The site on this gammaproteobacterial XRE family transcriptional regulator posed a problem of mixed chemistry. It was rich in carboxylates, which are costly to strip of water unless given polar partners, yet a run of prolines crossed it, offering nonpolar rings and backbone carbonyls. A nanobody had to accommodate both.

Target sequence: MEFGDHIRRLRQKRYRVNRRYSIKRVAERIGLDPTDLDRIERNDMPPPEEEVIARLARDLGEDLDVLLALAGEMASDVRQTITRRPILFSELIRGLGDLPDKKLTLLVRKVRNSSV

Starting nanobody: EVQLVESGGGLVQPGGSLRLSCAASGFTISDYGMSWVRQAPGKGLEWVSYITKSGLSKNYADSVKGRFTISRDNSKNTLYLQMNSLRAEDTASYYCARQSKGSARFDVWGQGTLVTVSS

Co-folded model of the target and the binder:
């Protein structure tokens, strides 16, 4: 799924029940020209810079990591964490990469509950 | 001083290939999303391709998908566009452009390199 397609679907779904989610009003809230947002949604422009993606995520109520992944990016704090210990995180991610979502969810919960 | 300098344009026959280069100076290319944009004679700017600052994702206009490949070499601070299966409608000046922080737009542009596709 293209980044623009996802943004368009999410905005239009909200627009059906809330007129604040027109292209014009979303663009104004996030600091874009409405023409630029329209072009992004149509895939006539690339995904915007990371700070704009963060504003879109907050405005549309979408997870920032989901939008960044669709734009081919990763949050800077996650990247910095990985790059500080690249061998360990590469081994971890490769070891986890084929696990079912249920197992990954359990591991995430274990990590969140750990006193580390 | 921040600069982008394109090279590699020229005359090529339909079906041919060219590789464009864009040398960046005054900034680190991998800190920014980078694009190729073209302008056909007498026409407006058309976005062509984009590579994310991480390099994990590449995007293409529908008109060039499957024929053009964007890439970069961080050790040379250089962006590339490989153009294959060239058509007459690909004739344009090709510009590389740096995505502005906090924006959907581009803040640094090269002077362009002309690609002419003609038999």
């Amino acid at each position: 799924m293209e980044f623009g397609d996802h943004i368009r679907r999410l905005r239009q779904k909200r627009y059906r029940v809330n007129r604040r989610y027109s292209i014009k009003r979303v663009a104004e809230r996030i600091g874009l020209d409405p023409t630029d947002l329209d072009r992004i949604e149509r895939n006539d422009m690339p995904p915007p810079e990371e700070e704009v993606i963060a504003r879109l995520a907050r405005d549309l109520g979408e997870d920032l990591d989901v939008l960044l992944a669709l734009a081919g990016e990763m949050a800077s704090d996650v990247r910095q964490t990985i790059t500080r210990r690249p061998i360990l995180f590469s081994e971890l991610i490769r070891g986890l990469g084929d696990l079912p979502d249920k197992k990954l969810t359990l591991l995430v919960r274990k990590v969140r509950n750990s006193s580390v | 001083e921040v600069q982008l300098v394109e090279s590699g344009g020229g005359l090529v026959q339909p079906g041919g290939s060219l590789r464009l280069s864009c040398a960046a100076s005054g900034f680190t290319i991998s800190d920014y999303g980078m694009s190729w944009v073209r302008q056909a004679p007498g026409k407006g700017l058309e976005w062509v391709s984009y590579i994310t600052k991480s390099g994990l994702s590449k995007n293409y206009a529908d008109s060039v998908k499957g024929r053009f490949t964007i890439s970069r070499d961080n050790s040379k601070n250089t962006l590339y566009l490989q153009m294959n299966s060239l058509r007459a409608e690909d004739t344009a000046s090709y510009y590389c452009a740096r995505q502005s922080k906090g924006s959907a737009r581009f803040d640094v542009w090269g002077q362009g390199t002309l690609v002419t596709v003609s038999s």

Numbering runs sequentially along each chain rather than by an antibody scheme. The structures and binding changes all came from a predictive model, and none was measured.

In the starting design, the first lead, binder W47, Y50 and F106 lay against the target's M45–P47 stretch. CDR2 met the target's G72 and E73, while CDR3 reached its E49, R55, D33 and D36.

## Trial 1

T52->S, S100->V and S103->R were predicted to be severely damaging. In CDR2, T52 had hydrogen-bonded to the target's G72 backbone and E73. In CDR3, S100 had grazed target E49 and S103 had paired with its backbone. The variant had no reliable pose, so the responsible mutation could not be identified.

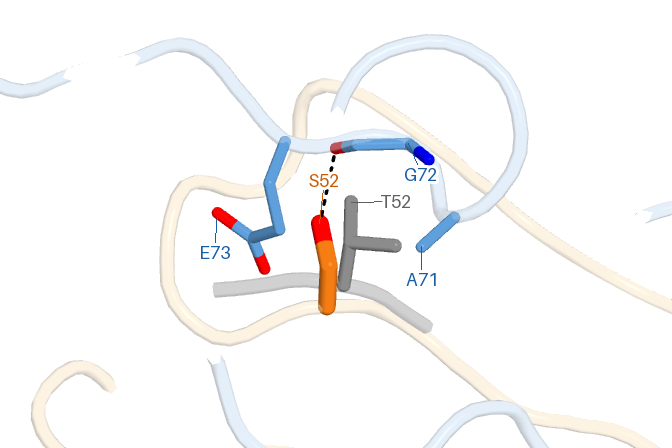
T52->S near target A71, G72 and E73, with the old side chain gray, the new one orange and target residues blue. Here and below, any dashes link polar atoms that lie close in one sampled model; the text follows the consensus of the predictions, so the two can differ.

## Trial 2

With S35->L, S103->D and R105->I, predicted affinity fell sharply, and the model could not place the binder confidently. S35, in CDR1, had only brushed target P46, but R105 had formed salt bridges with target D33 and D36. Removing that cation while adding a carboxylate nearby plausibly suited the acidic patch poorly.

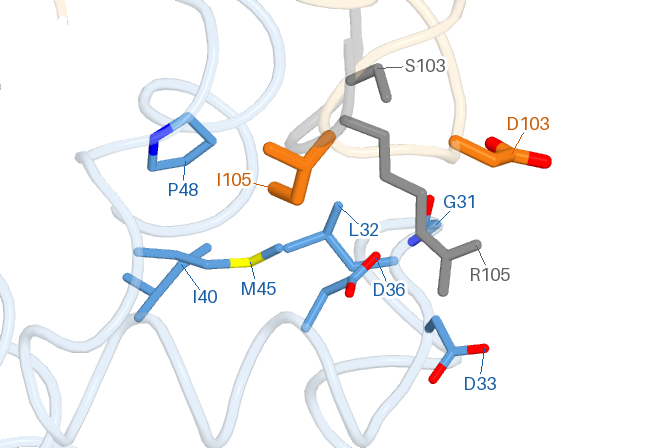
R105->I and S103->D near target L32, D33, D36 and I40.

## Trial 3

N59->E, G102->S, A104->S and R105->D scored far below the current lead. N59 and A104 had touched the target lightly, and the G102 backbone had bonded to target E49 and R55. No dependable pose emerged, but placing aspartate where R105 had met target D33 and D36 suggested charge repulsion.

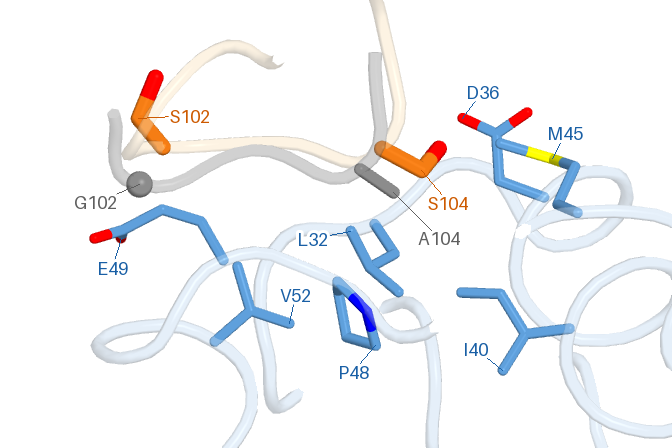
A104->S and G102->S, overlaid on the earlier pose, near target L32, D36, P48 and E49.

## Trial 4

T52->M, Q99->R, K101->R and G102->E were predicted to be advantageous, and this variant became the current lead. M52 traded threonine's hydrogen bonds for packing on target E49 and E73. Q99 had bonded to the target's P47 backbone; R99 reached both P46 and P47, as befits a long side chain with several hydrogen-bond donors.

R101 gave up lysine's packing on target E49 and merely skimmed E51 and V52, while E102 added a salt bridge to target R55. Binder Y50 and the K53 backbone also gained hydrogen bonds to E49. No single mutation could be credited.

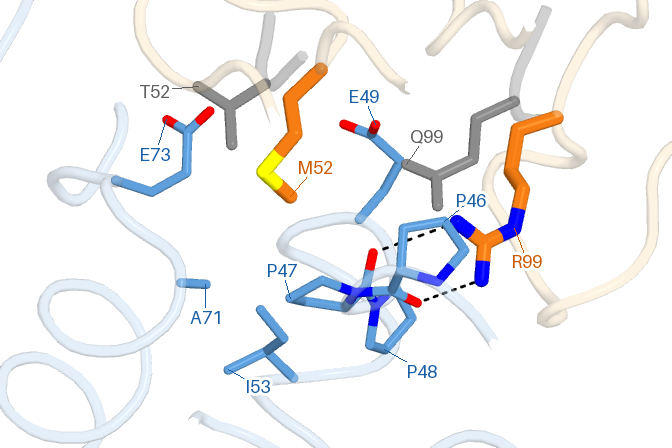
T52->M and Q99->R beside target P46, P47, E49 and E73.

## Trial 5

The variant with Y50->V and S54->H, both in CDR2, was expected to be a weaker binder. Valine still packed on target P46 but could not replace tyrosine's hydrogen bond to E49. Histidine exchanged serine's bond to target E73 for contacts with S76 and R79. These apparently did not make up for the lost bonds to the glutamates.

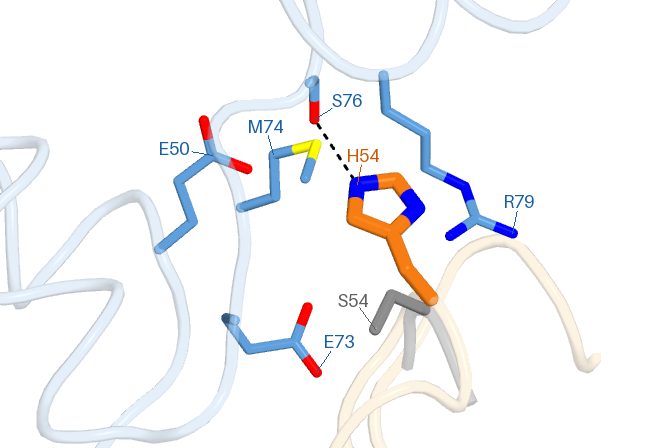
S54->H among target E73, S76 and R79.

## Trial 6

Predicted affinity decreased steeply with S57->A and R99->D, leaving no credible pose. S57, in CDR2, had bonded to the target's A71 backbone, and R99 to the P46 and P47 backbone. Alanine lacks a hydroxyl and aspartate cannot donate to carbonyls, so either could have contributed.

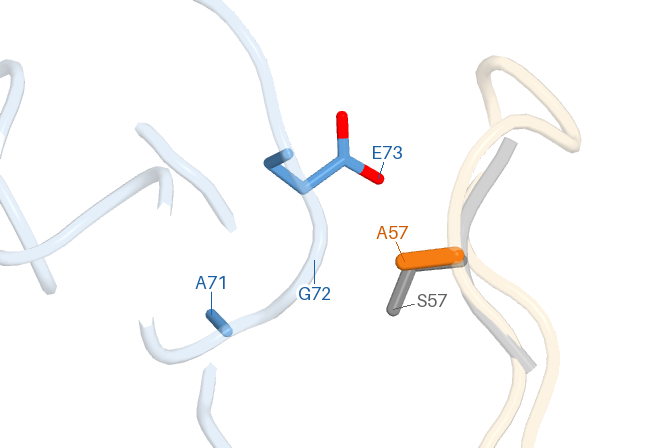
S57->A, overlaid on the earlier pose, beside target A71, G72 and E73.

## Trial 7

M52->S and E102->G were predicted to be tolerated, scoring about level with the current lead, which was kept. Serine replaced methionine's packing with a hydrogen bond to target E73. Glycine lost the salt bridge to target R55 but retained the backbone bond. Neither M52 nor E102 therefore seemed essential, hinting that one or both new arginines had mattered more in trial 4.

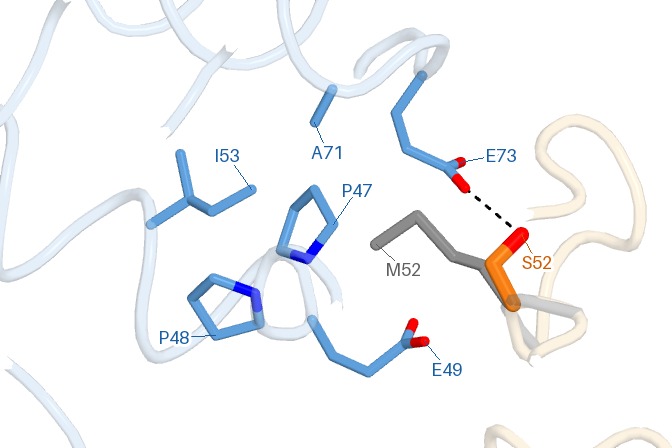
M52->S near target P47, E49 and E73.

## Trial 8

Y50->R and R99->G scored below the current lead. R50 packed on target P46 and P47 and bonded to the P47 backbone, but tyrosine's bond to E49 was gone. G99 abandoned the proline carbonyls, and binder M52 and K53 stopped packing on E49. An arginine at 50 apparently could not stand in for the Y50 and R99 pair.

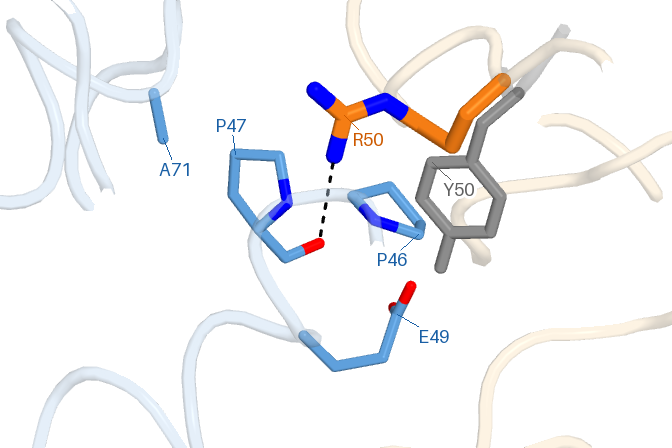
Y50->R beside target P46, P47 and E49.

## Trial 9

Predicted affinity increased with K53->R, L56->F and S103->L, and all three were carried forward. In CDR2, K53 had formed a salt bridge with target E51; arginine, with its broader charged group, bridged both E49 and E51. F56 and L103, like their predecessors, made only glancing contact, near target G72 and L32 respectively.

Elsewhere, binder M52 and N59 gained packing on target P47, and R99 on P48. Closer seating against the prolines may have helped as much as the charge pairing.

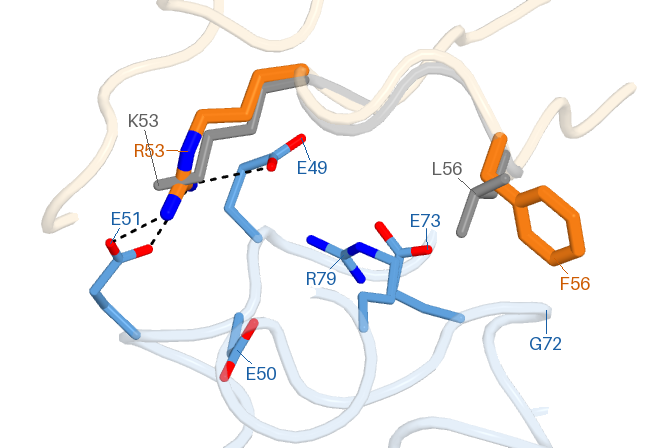
K53->R and L56->F with target E49, E51, G72 and E73.

## Trial 10

M52->S and R99->I were predicted to be heavily damaging. Serine again bonded to target E73, giving up packing on P47 and E49. Isoleucine could not bond to the target's P46 and P47 backbone, and binder Y50 and R53 lost their hydrogen bonds to E49. Since serine had been tolerated in trial 7, albeit in another background, losing R99 was the likelier cause.

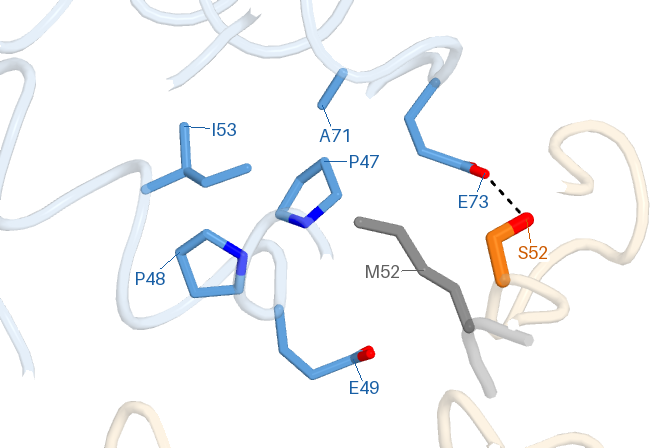
M52->S with target P47, P48, E49 and E73.

## Trial 11

R53->K and S100->P gave a design expected to be a stronger binder, and it became the current lead. The restored lysine kept the salt bridges to target E49 and E51 and added packing on E49, while binder R101 settled against E51. Neither serine nor proline at 100 contacted the target steadily. Proline may have stiffened CDR3, but its effect was not separated from lysine's.

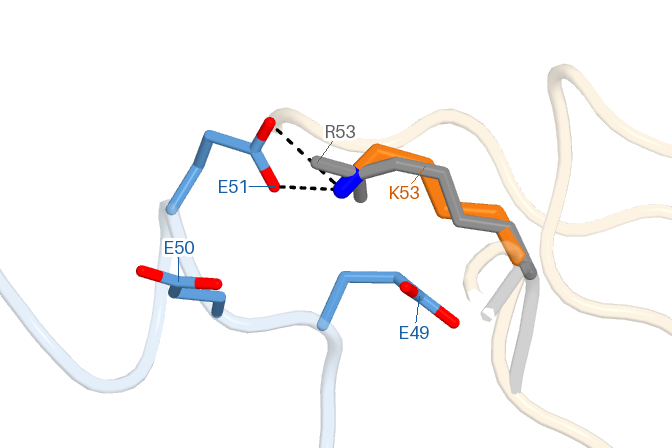
R53->K beside target E49, E50 and E51.

## Trial 12

Y50->F, N59->D, R101->Q and L103->P scored far below the current lead, without a trustworthy pose. Y50 had bonded to target E49, N59 to the A71 backbone, R101 had packed on E51, and L103 had skimmed L32. Losing hydrogen-bond donors and shifting the charge toward negative probably suited this acidic surface badly.

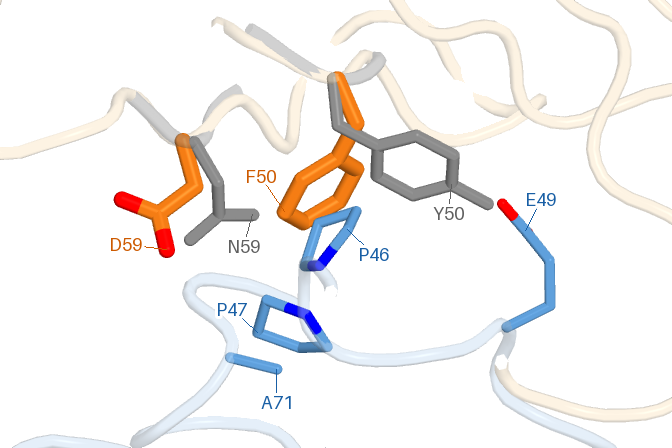
Y50->F and N59->D, overlaid on the earlier pose, near target P46, P47, E49 and A71.

## Trial 13

M52->N, R101->Y and A104->W were expected to make a much weaker binder. M52 had packed on target P47, E49 and E73, R101 on E51, and A104 on L32 and D36. Tryptophan may have been too bulky for alanine's niche, though without a convincing pose this remained conjecture.

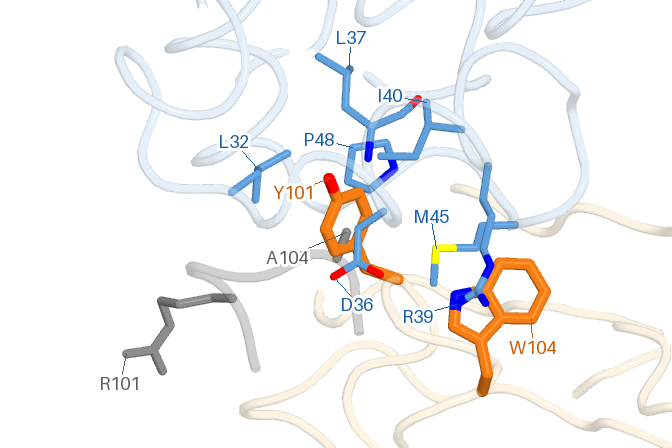
A104->W and R101->Y, overlaid on the earlier pose, with target L32, D36, I40 and M45.

## Trial 14

With S57->R, L103->G and R105->K, predicted affinity decreased greatly. Arginine exchanged serine's bond to the target's A71 backbone for bonds to the P47 and P48 backbone and a salt bridge with E73. K105 preserved the bridges to target D33 and D36, and position 103 stayed peripheral. However, binder M52 lost its packing on P47 and E49, and K53 on E49. The long R57 may have displaced them, but the contacts did not clearly explain so large a drop.

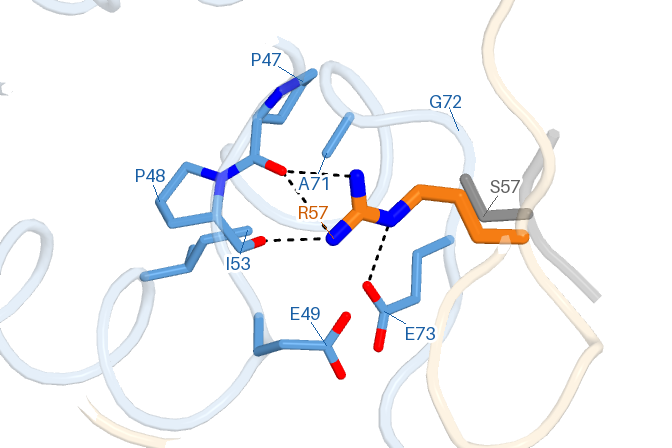
S57->R among target P47, P48, A71 and E73.

## Trial 15

G33->R in CDR1 and F56->V in CDR2 were predicted to be strongly damaging, and the pose became uncertain. G33 had lain just beside target E49, while F56 had brushed G72 through M74. Despite its complementary charge, arginine may have found no room where glycine had been.

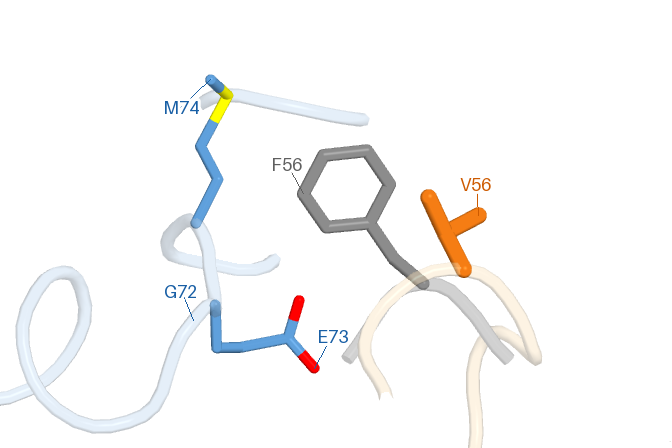
F56->V, overlaid on the earlier pose, near target G72, E73 and M74.

## Trial 16

S54->A and F106->Y scored well below the current lead. Alanine lost serine's hydrogen bond to target E73, and tyrosine only grazed target P46, where phenylalanine had packed at the end of CDR3. Both mutations were chemically modest, but each weakened a specific contact, and either might explain the large drop.

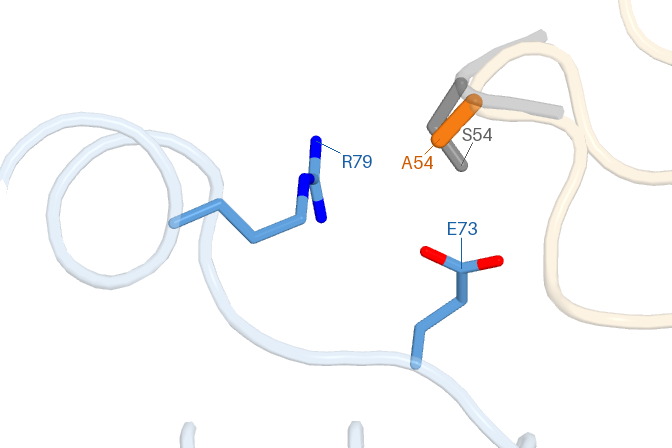
S54->A near target E73 and R79.

## Trial 17

Predicted affinity fell sharply with Y50->F and S54->A, and no reliable pose was found. The pair removed just the hydroxyls that had bonded to target E49 and E73, respectively. At least one therefore seemed important, probably as a partner for a partly buried carboxylate.

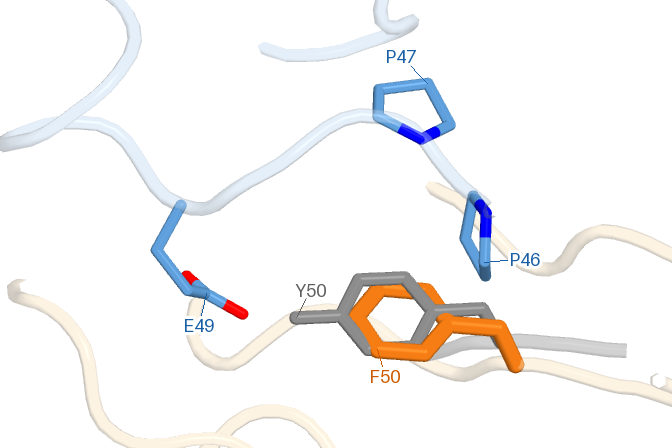
Y50->F beside target P46, P47 and E49.

## Trial 18

S57->Y and A104->P were expected to give a far weaker binder. Tyrosine packed on target A71 and G72 but lost serine's bond to the A71 backbone. Proline kept alanine's contacts with target L32 and D36 and added I40. Binder N59 and R99 lost packing on the prolines, K65 lost its salt bridge to target E2, and E102 approached the like-charged E51, suggesting that the extra bulk had shifted the binder.

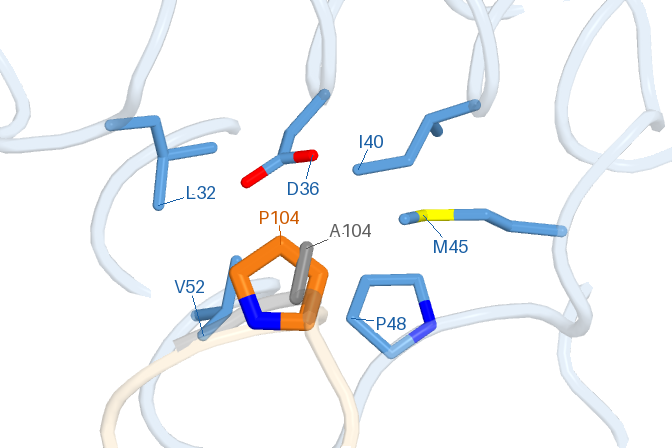
A104->P among target L32, D36 and I40.

## The overall best design

The lead from trial 11 was the best, with a confidently modelled interface and predicted affinity far above the start. It carried T52->M, L56->F, Q99->R, S100->P, K101->R, G102->E and S103->L.

Final sequence: EVQLVESGGGLVQPGGSLRLSCAASGFTISDYGMSWVRQAPGKGLEWVSYIMKSGFSKNYADSVKGRFTISRDNSKNTLYLQMNSLRAEDTASYYCARRPRELARFDVWGQGTLVTVSS

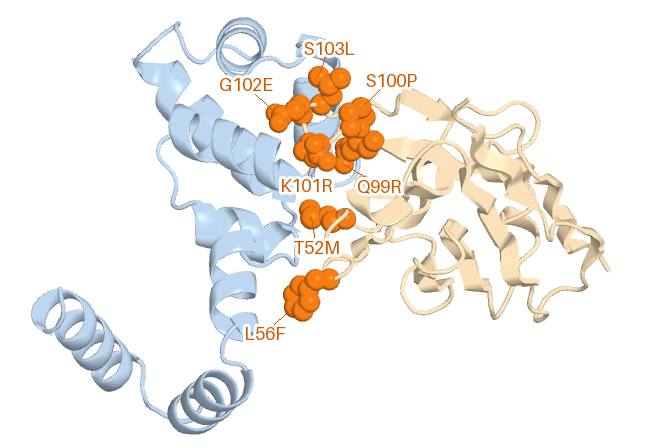
The whole final complex, with the target pale blue, the binder pale orange and side chains differing from the start as orange spheres.

## What this target wants from a binder

The predictions favored aromatic cover for the target's proline stretch, with binder W47, Y50 and F106 on P46 and R99 donating to the P46 and P47 carbonyls. They also favored polar partners for the target's carboxylates: the Y50 hydroxyl for E49, the S54 hydroxyl for E73, lysine or arginine at 53 for E49 and E51, and R105 for D33 and D36. Small residues at binder positions 33, 57 and 104 were retained, with S57 bonding to the target's A71 backbone. Positions 52 and 102 appeared more forgiving.

The predictions disfavored variants that replaced R99, removed those hydroxyls, put acids at binder positions 59, 103 or 105, or enlarged the small residues. Added positive charge did not by itself guarantee a gain. Because every trial combined mutations, these preferences remained inferences about individual positions.